# Nanobody substitutions against an HTH hxlR-type protein

The target is a bacterial HTH hxlR-type domain-containing protein.

Target sequence: MTKKISNSEKLFHCPVEATLSQIGGKYKMIILCHLIHDGTLRYNELQKYIPQATAKMLTQQLKELEHDGIIHRKVYPVVPPKTEYSLTERGKTLTDIIHSMRDWGRKYMAGSFEE

Starting nanobody, numbered sequentially along its chain: QVQLQESGGGLVQPGGSLRLSCAASGSTSDIFDMGWYRQVPGKERELVATIYSKGATSFADSARGRFTISRGNAKNTVYLQMNNLKPEDTAVYYCWSERLRGGYKMTWGQGTQVTVSS

This is the structural model for those sequences.
Amino acid sequence: MTKKISNSEKLFHCPVEATLSQIGGKYKMIILCHLIHDGTLRYNELQKYIPQATAKMLTQQLKELEHDGIIHRKVYPVVPPKTEYSLTERGKTLTDIIHSMRDWGRKYMAGSFEE
Amino acid sequence: QVQLQESGGGLVQPGGSLRLSCAASGSTSDIFDMGWYRQVPGKERELVATIYSKGATSFADSARGRFTISRGNAKNTVYLQMNNLKPEDTAVYYCWSERLRGGYKMTWGQGTQVTVSS
């Protein structure tokens, strides 16, 4: 019997719970939308693109996505420091889920969006 | 600001084809997804097709298999190819575009009439 490997080391009650353990969070799916669109982004670009997120929240959710193997973080040893983020191969597998979430929102939540 | 201009609507017999075009202008670098919805007077609008920023597509069940959506060379133009048209496809078709950076904005055009009748 093949054991599934989980970054959380927790057994889950159902697959939806397991998925949410890695992509649940206020900004995680929004971060992934930007990385799918732009490929590689610097930390400062993510701050600009998601201005509703505090720096603390953005940093924490990027750390969690990196820990769960969904994004790759590259730090360049330059002055000033440069940090870039991109999707891993595992992270790219979430693209269809993200598209479905956006379509559902467009269809059922029209009129609920701030600008 | 993004502005959208639809074209290509018209009268067609059942079984026929039409190709709708949507040209985006203005601040187009912020556009994420684009697509089409349609509306029959007196009914709620229906999302017909989406083309995501990297080219993947999705369709309503009523359109799947008969319609395709694509981007033009400049990527600021989106096409809806409609084949095997049926009377129930009669509607006003609206192009839409979506921005997410720095706040959500959905923009749509003035619409183009598609009429399928014998």

All structures and binding outcomes here are computed predictions, untested by experiment.

## K105P

Q: Binder K105, in CDR3, lies against target E115 and forms a salt bridge with it. Should K105P be considered a predicted gain-of-binding variant?

A: No, predicted binding falls sharply, and no reliable pose emerges. Proline removes the positive charge and restricts the backbone, and either could contribute.

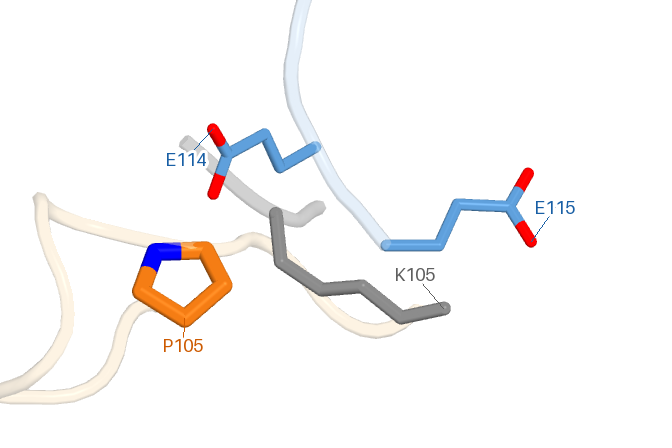
K105P near target E114 and E115, with the old side chain gray, the new one orange and target residues blue. Only one of the repeated predictions is pictured each time, with dashes for its possible hydrogen bonds; the text counts only contacts that most of the models share.

## R99N

Q: Binder R99, in CDR3, has no consistent contact with the target. What verdict would you give R99N?

A: Neutral; predicted binding is flat. Asparagine finds no lasting partner either. Binder R101 loses touch with target H34, at no apparent cost.

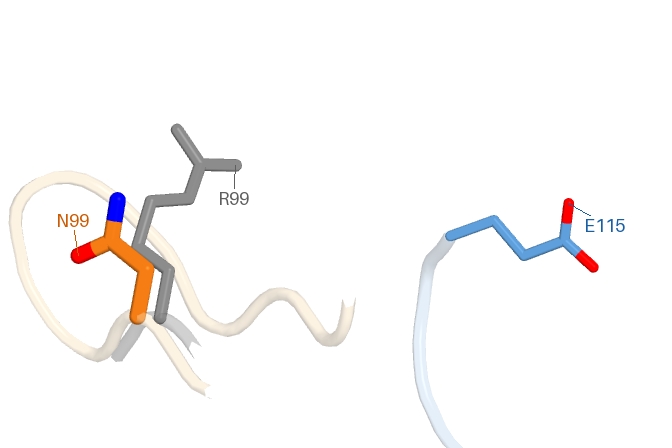
R99N near target E115.

## R99Y

Q: I only have budget for variants predicted to improve binding. Does R99Y, replacing the same unengaged arginine, qualify?

A: It doesn't; predicted binding stays level. Tyrosine also remains unengaged, suggesting this side chain matters little. Binder Y104 gains a backbone hydrogen bond with target E114, while binder R101 again leaves target H34.

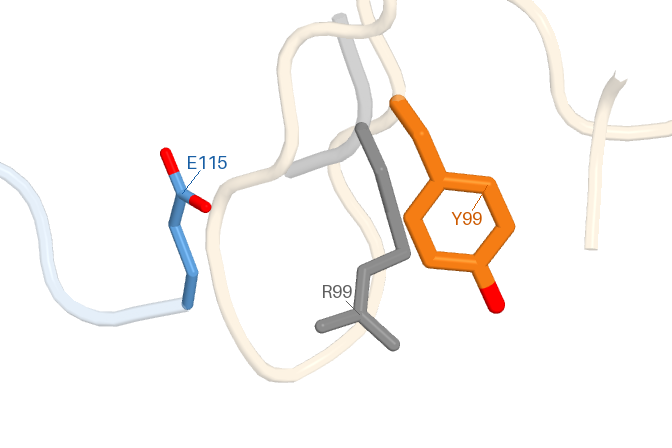
R99Y near target E115.

## S58T

Q: Binder S58, in CDR2, hydrogen-bonds to target D103. Is S58T expected to gain binding?

A: No, it is predicted to lose binding, and its placement becomes uncertain. Threonine keeps the hydroxyl, so its extra methyl may crowd the site or turn that hydroxyl away.

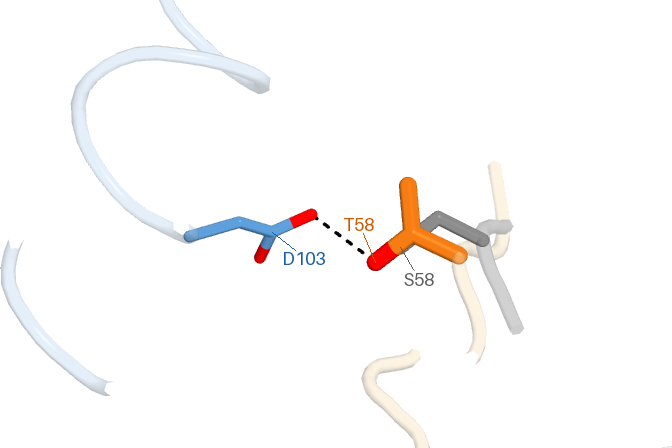
S58T near target D103.

## R101F

Q: Binder R101, in CDR3, rests against target H34 and Y49 and forms a salt bridge with D38. How would you judge R101F?

A: Unfavourable; predicted binding drops, with no dependable pose. Phenylalanine could sit among the target's rings, but it cannot pair with D38, which probably explains the loss.

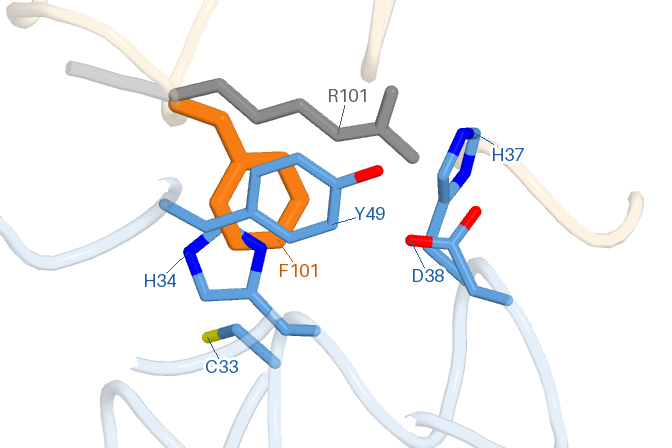
R101F laid onto the earlier design's pose, near target H34, D38 and Y49.

## S53Y

Q: Binder S53, in CDR2, touches target H37. Does S53Y earn a place in a budget reserved for predicted improvements?

A: It doesn't; predicted binding is about the same. Tyrosine still touches target H37, and other changes may cancel out. Binder F32 trades target H34 for I36 and R102, binder R101 hydrogen-bonds to target Y49, and binder K54 loses its hold on H37.

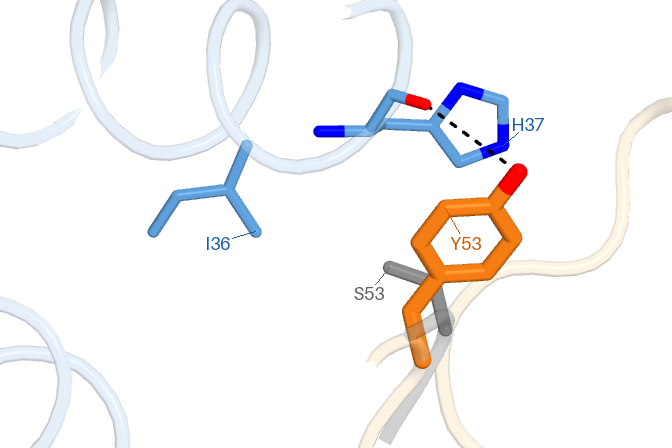
S53Y near target I36 and H37.

## K54Y

Q: Binder K54, in CDR2, lies along target I36 and H37 and hydrogen-bonds to the H37 backbone. Should K54Y count as a predicted gain?

A: No, modelled binding weakens and the pose is unresolved. A rigid ring probably cannot follow the path of lysine's slender, flexible chain.

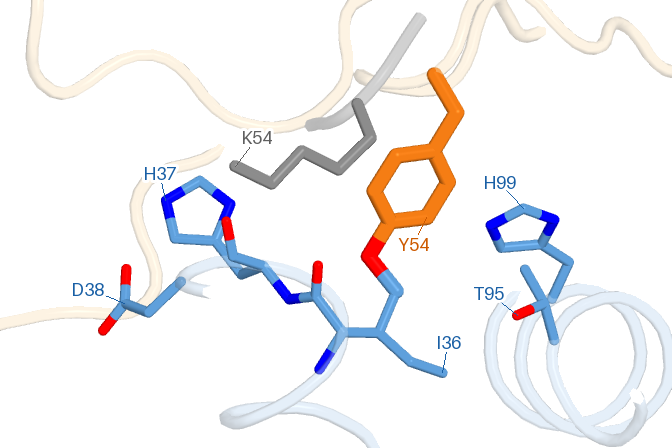
K54Y near target I36, H37 and D38.

## T50A

Q: Binder T50, in CDR2, hydrogen-bonds to target D103. What is the verdict on T50A?

A: Strongly unfavourable; predicted binding plunges, leaving no trustworthy pose. Alanine lacks the hydroxyl and some of the bulk, so it may cost local support as well as the hydrogen bond.

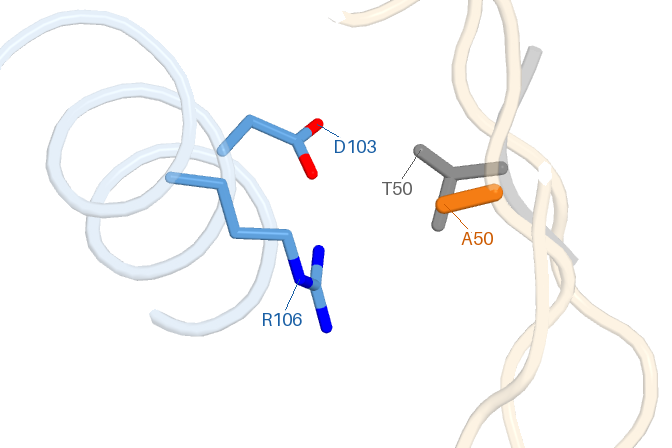
T50A near target D103 and R106.

## Y52S

Q: Binder Y52, in CDR2, nestles against target H99 and D103 and hydrogen-bonds to D103. If I fund only predicted improvements, does Y52S qualify?

A: It doesn't; predicted binding falls steeply, with no settled placement. Serine retains a hydroxyl but probably lacks the reach and broad surface that the ring supplies.

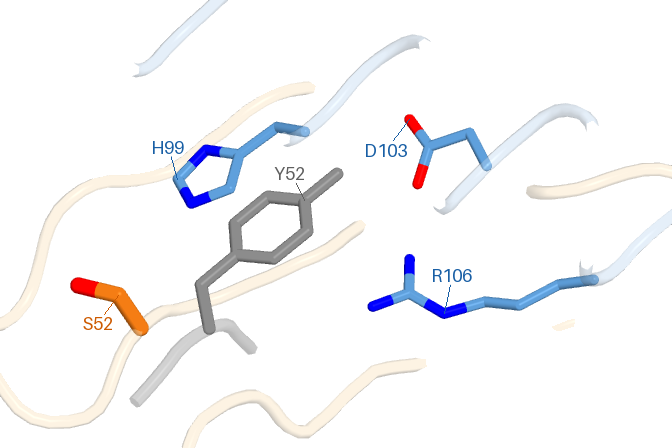
Y52S near target H99, D103 and R106.

## I31L

Q: Binder I31, in CDR1, only grazes target H37. Is I31L a gain-of-binding variant in the prediction?

A: No, predicted binding is neutral. Leucine is just as peripheral, which may explain the tolerance. Binder F32 slips off target H34, and binder G102 loses its backbone hydrogen bond with target Y49.

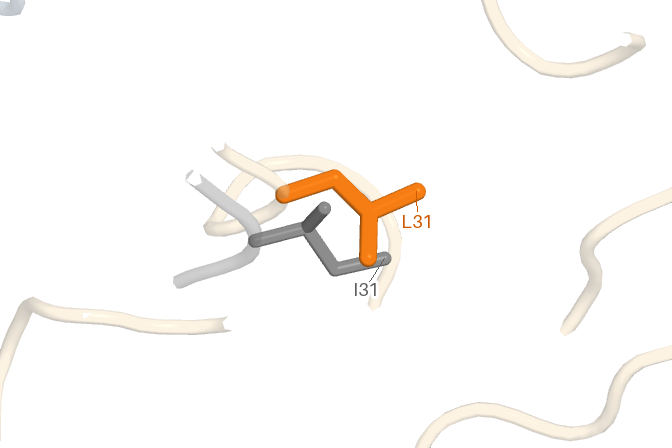
I31L, with no target residue close enough to be drawn.

## E98Q

Q: Binder E98, in CDR3, forms salt bridges with target R102 and R106 and leans on R106. What verdict would you give E98Q?

A: Favourable; predicted binding goes up, and E98Q enters the baseline. Glutamine gives up the salt bridges and hydrogen-bonds to target R106. Binder F32, L47 and L100 gain contact with target R102, D103 and H37, respectively. Binder F32, K54 and G102 lose their respective links to target H34, I36 and Y49.

These contacts don't clearly explain the gain. Binder D33 already pairs with the same arginines, so another buried acid may have been more burden than help.

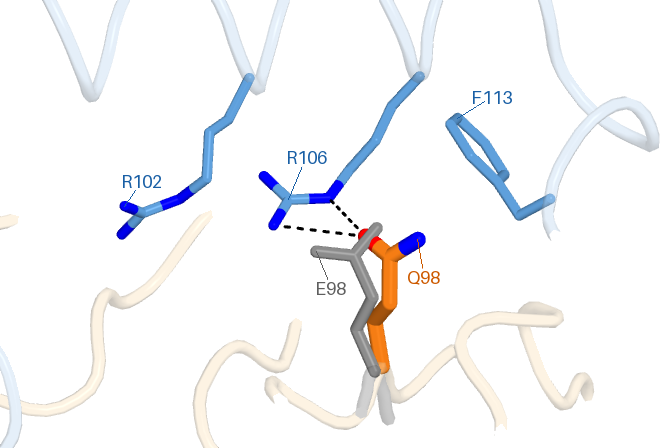
E98Q near target R102, R106 and F113.

## R101N

Q: In the E98Q baseline, binder R101 hydrogen-bonds to target H34, contacts H34 and Y49, and pairs with D38. Does R101N make the cut as a predicted improvement?

A: It doesn't; predicted binding drops greatly. Asparagine keeps only the contact with target Y49. Together with R101F, this suggests the site needs arginine's length and positive charge.

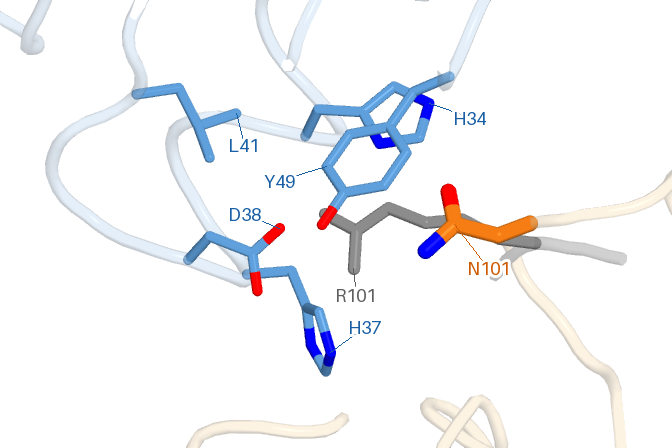
R101N near target H34, D38 and Y49.

## K105V

Q: Binder K105 now has a backbone hydrogen bond with target E114, besides its contact and salt bridge with E115. Should K105V be considered a predicted gain?

A: No, it is predicted to lose binding. Valine touches target E114 and E115 but makes neither the salt bridge nor the backbone bond. Binder R101 also loses its hydrogen bond to target H34. As with proline, an uncharged side chain seems poorly suited to this acidic tail.

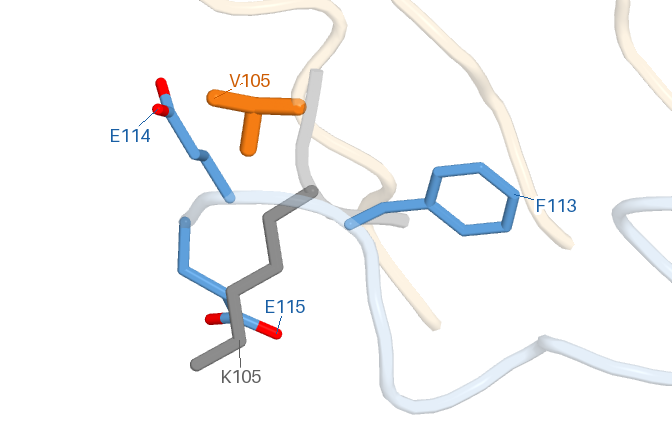
K105V near target F113, E114 and E115.

## L100N

Q: Binder L100, in CDR3, sits against target H34 and H37. How does L100N fare?

A: Unfavourably; predicted binding declines. Asparagine touches and hydrogen-bonds to target H37 but leaves H34. Binder R101 also leaves H34 and hydrogen-bonds to target Y49, while binder Y104 moves in to contact and hydrogen-bond to H34. The new polar bonds apparently cannot replace leucine's nonpolar fit against the histidines.

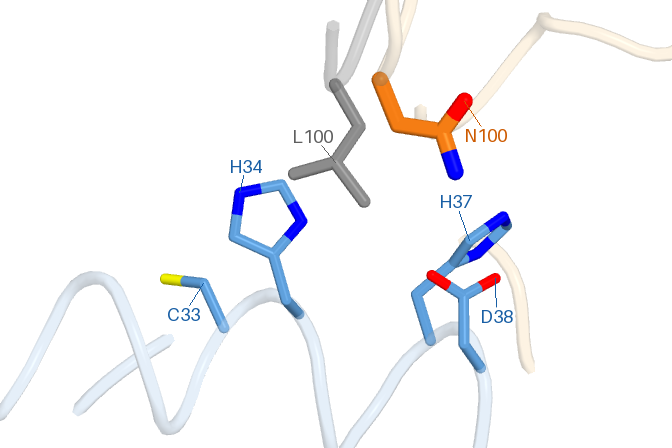
L100N near target H34 and H37.

## Y52N

Q: Binder Y52 still contacts target H99 and D103, with a hydrogen bond to D103. Is Y52N worth funding on its predicted binding?

A: It isn't; predicted binding falls heavily, and no convincing pose is found. Like serine, asparagine can donate a hydrogen bond, so the missing ring and reach are the likely problem.

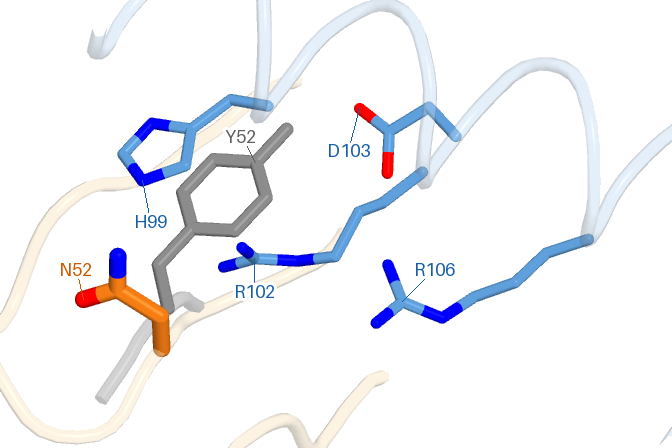
Y52N laid onto the earlier design's pose, near target H99 and D103.

## S53D

Q: In the current baseline, binder S53 hydrogen-bonds to target H37. Is S53D expected to gain binding?

A: Yes, it is predicted to gain binding, and the baseline becomes E98Q+S53D. Aspartate keeps the hydrogen bond, fits against target H37 and adds a salt bridge with target R102. Since tyrosine brought no benefit here, charge probably matters more than added bulk.

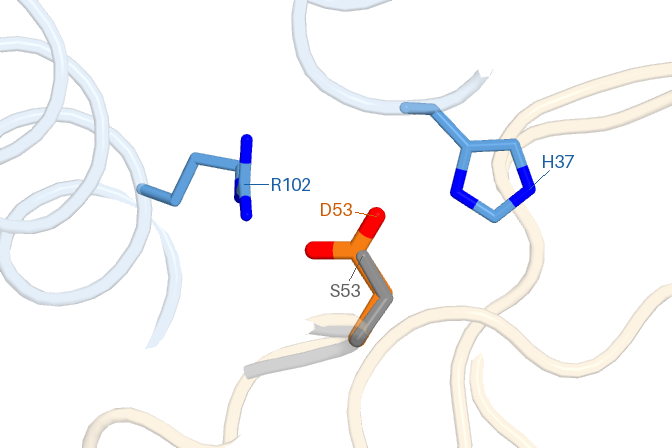
S53D near target H37 and R102.

## Y104T

Q: Binder Y104, in CDR3, just brushes target F113. What verdict would you give Y104T?

A: Favourable; predicted binding rises, and Y104T joins the baseline. Threonine hydrogen-bonds to the target E114 backbone through both its backbone and its side chain. A smaller residue may let the chains lie closer.

Binder Q98 gains contact with target R106. The gain comes despite binder Y37 losing a hydrogen bond to the R106 backbone, and binder L47 and T50 losing their links to target D103.

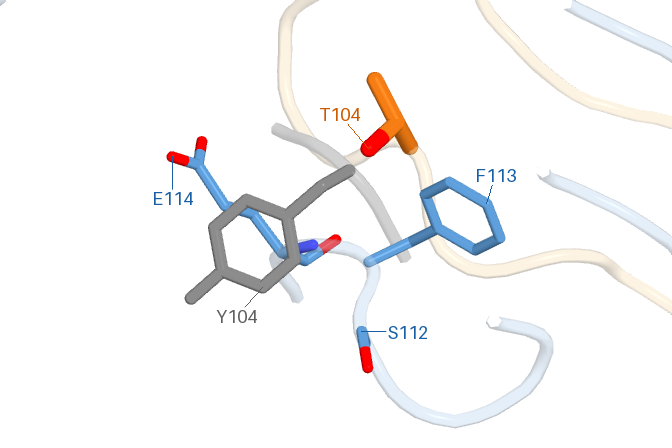
Y104T near target F113 and E114.

## T104I

Q: Binder T104 holds the target E114 backbone through backbone and side-chain hydrogen bonds. With a budget only for predicted improvements, does T104I qualify?

A: It doesn't; predicted binding is flat, so threonine stays. Isoleucine keeps the backbone bond and rests against target F113, while binder R101 regains packing with target H34. The hydroxyl seems replaceable, and the compact, branched shape these residues share may matter more.

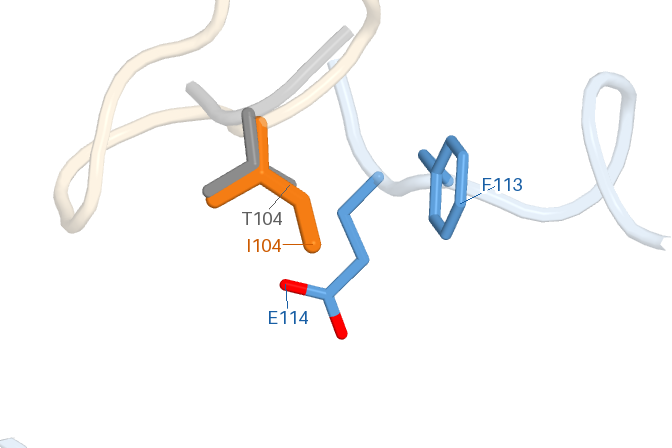
T104I near target F113 and E114.

## The resulting design

The best design is S53D+E98Q+Y104T. Its predicted binding is far better than that of the starting nanobody, though the modelled interface is only moderately certain.

Final sequence: QVQLQESGGGLVQPGGSLRLSCAASGSTSDIFDMGWYRQVPGKERELVATIYDKGATSFADSARGRFTISRGNAKNTVYLQMNNLKPEDTAVYYCWSQRLRGGTKMTWGQGTQVTVSS

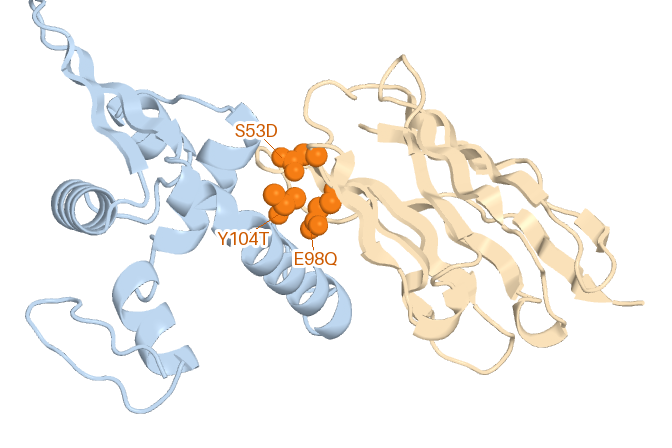
The whole final complex, with the target pale blue, the binder pale orange and the side chains that differ from the start as orange spheres.

## What this target wants

On the target helix bearing H99, R102, D103 and R106, the predictions favor binder Y52 against H99 and D103. They favor an acid at binder position 53 for R102 and neutral glutamine at 98 for R106, so more salt bridges are not always better. Binder F32, D33, W96 and M106 also meet these arginines, but were not varied.

Around target H34 to D38, the predictions favor nonpolar binder L100, flexible K54 and long, positive R101. At the target's acidic tail, they favor binder K105 for E115 and threonine or isoleucine at 104 beside E114.

They argue against shrinking binder Y52, removing the charge at 101 or 105, making 100 polar or putting a ring at 54. T50A and S58T are also best avoided, although neither original residue keeps its hydrogen bond to target D103 in the final model. The substitutions tried at binder positions 31 and 99 make little predicted difference.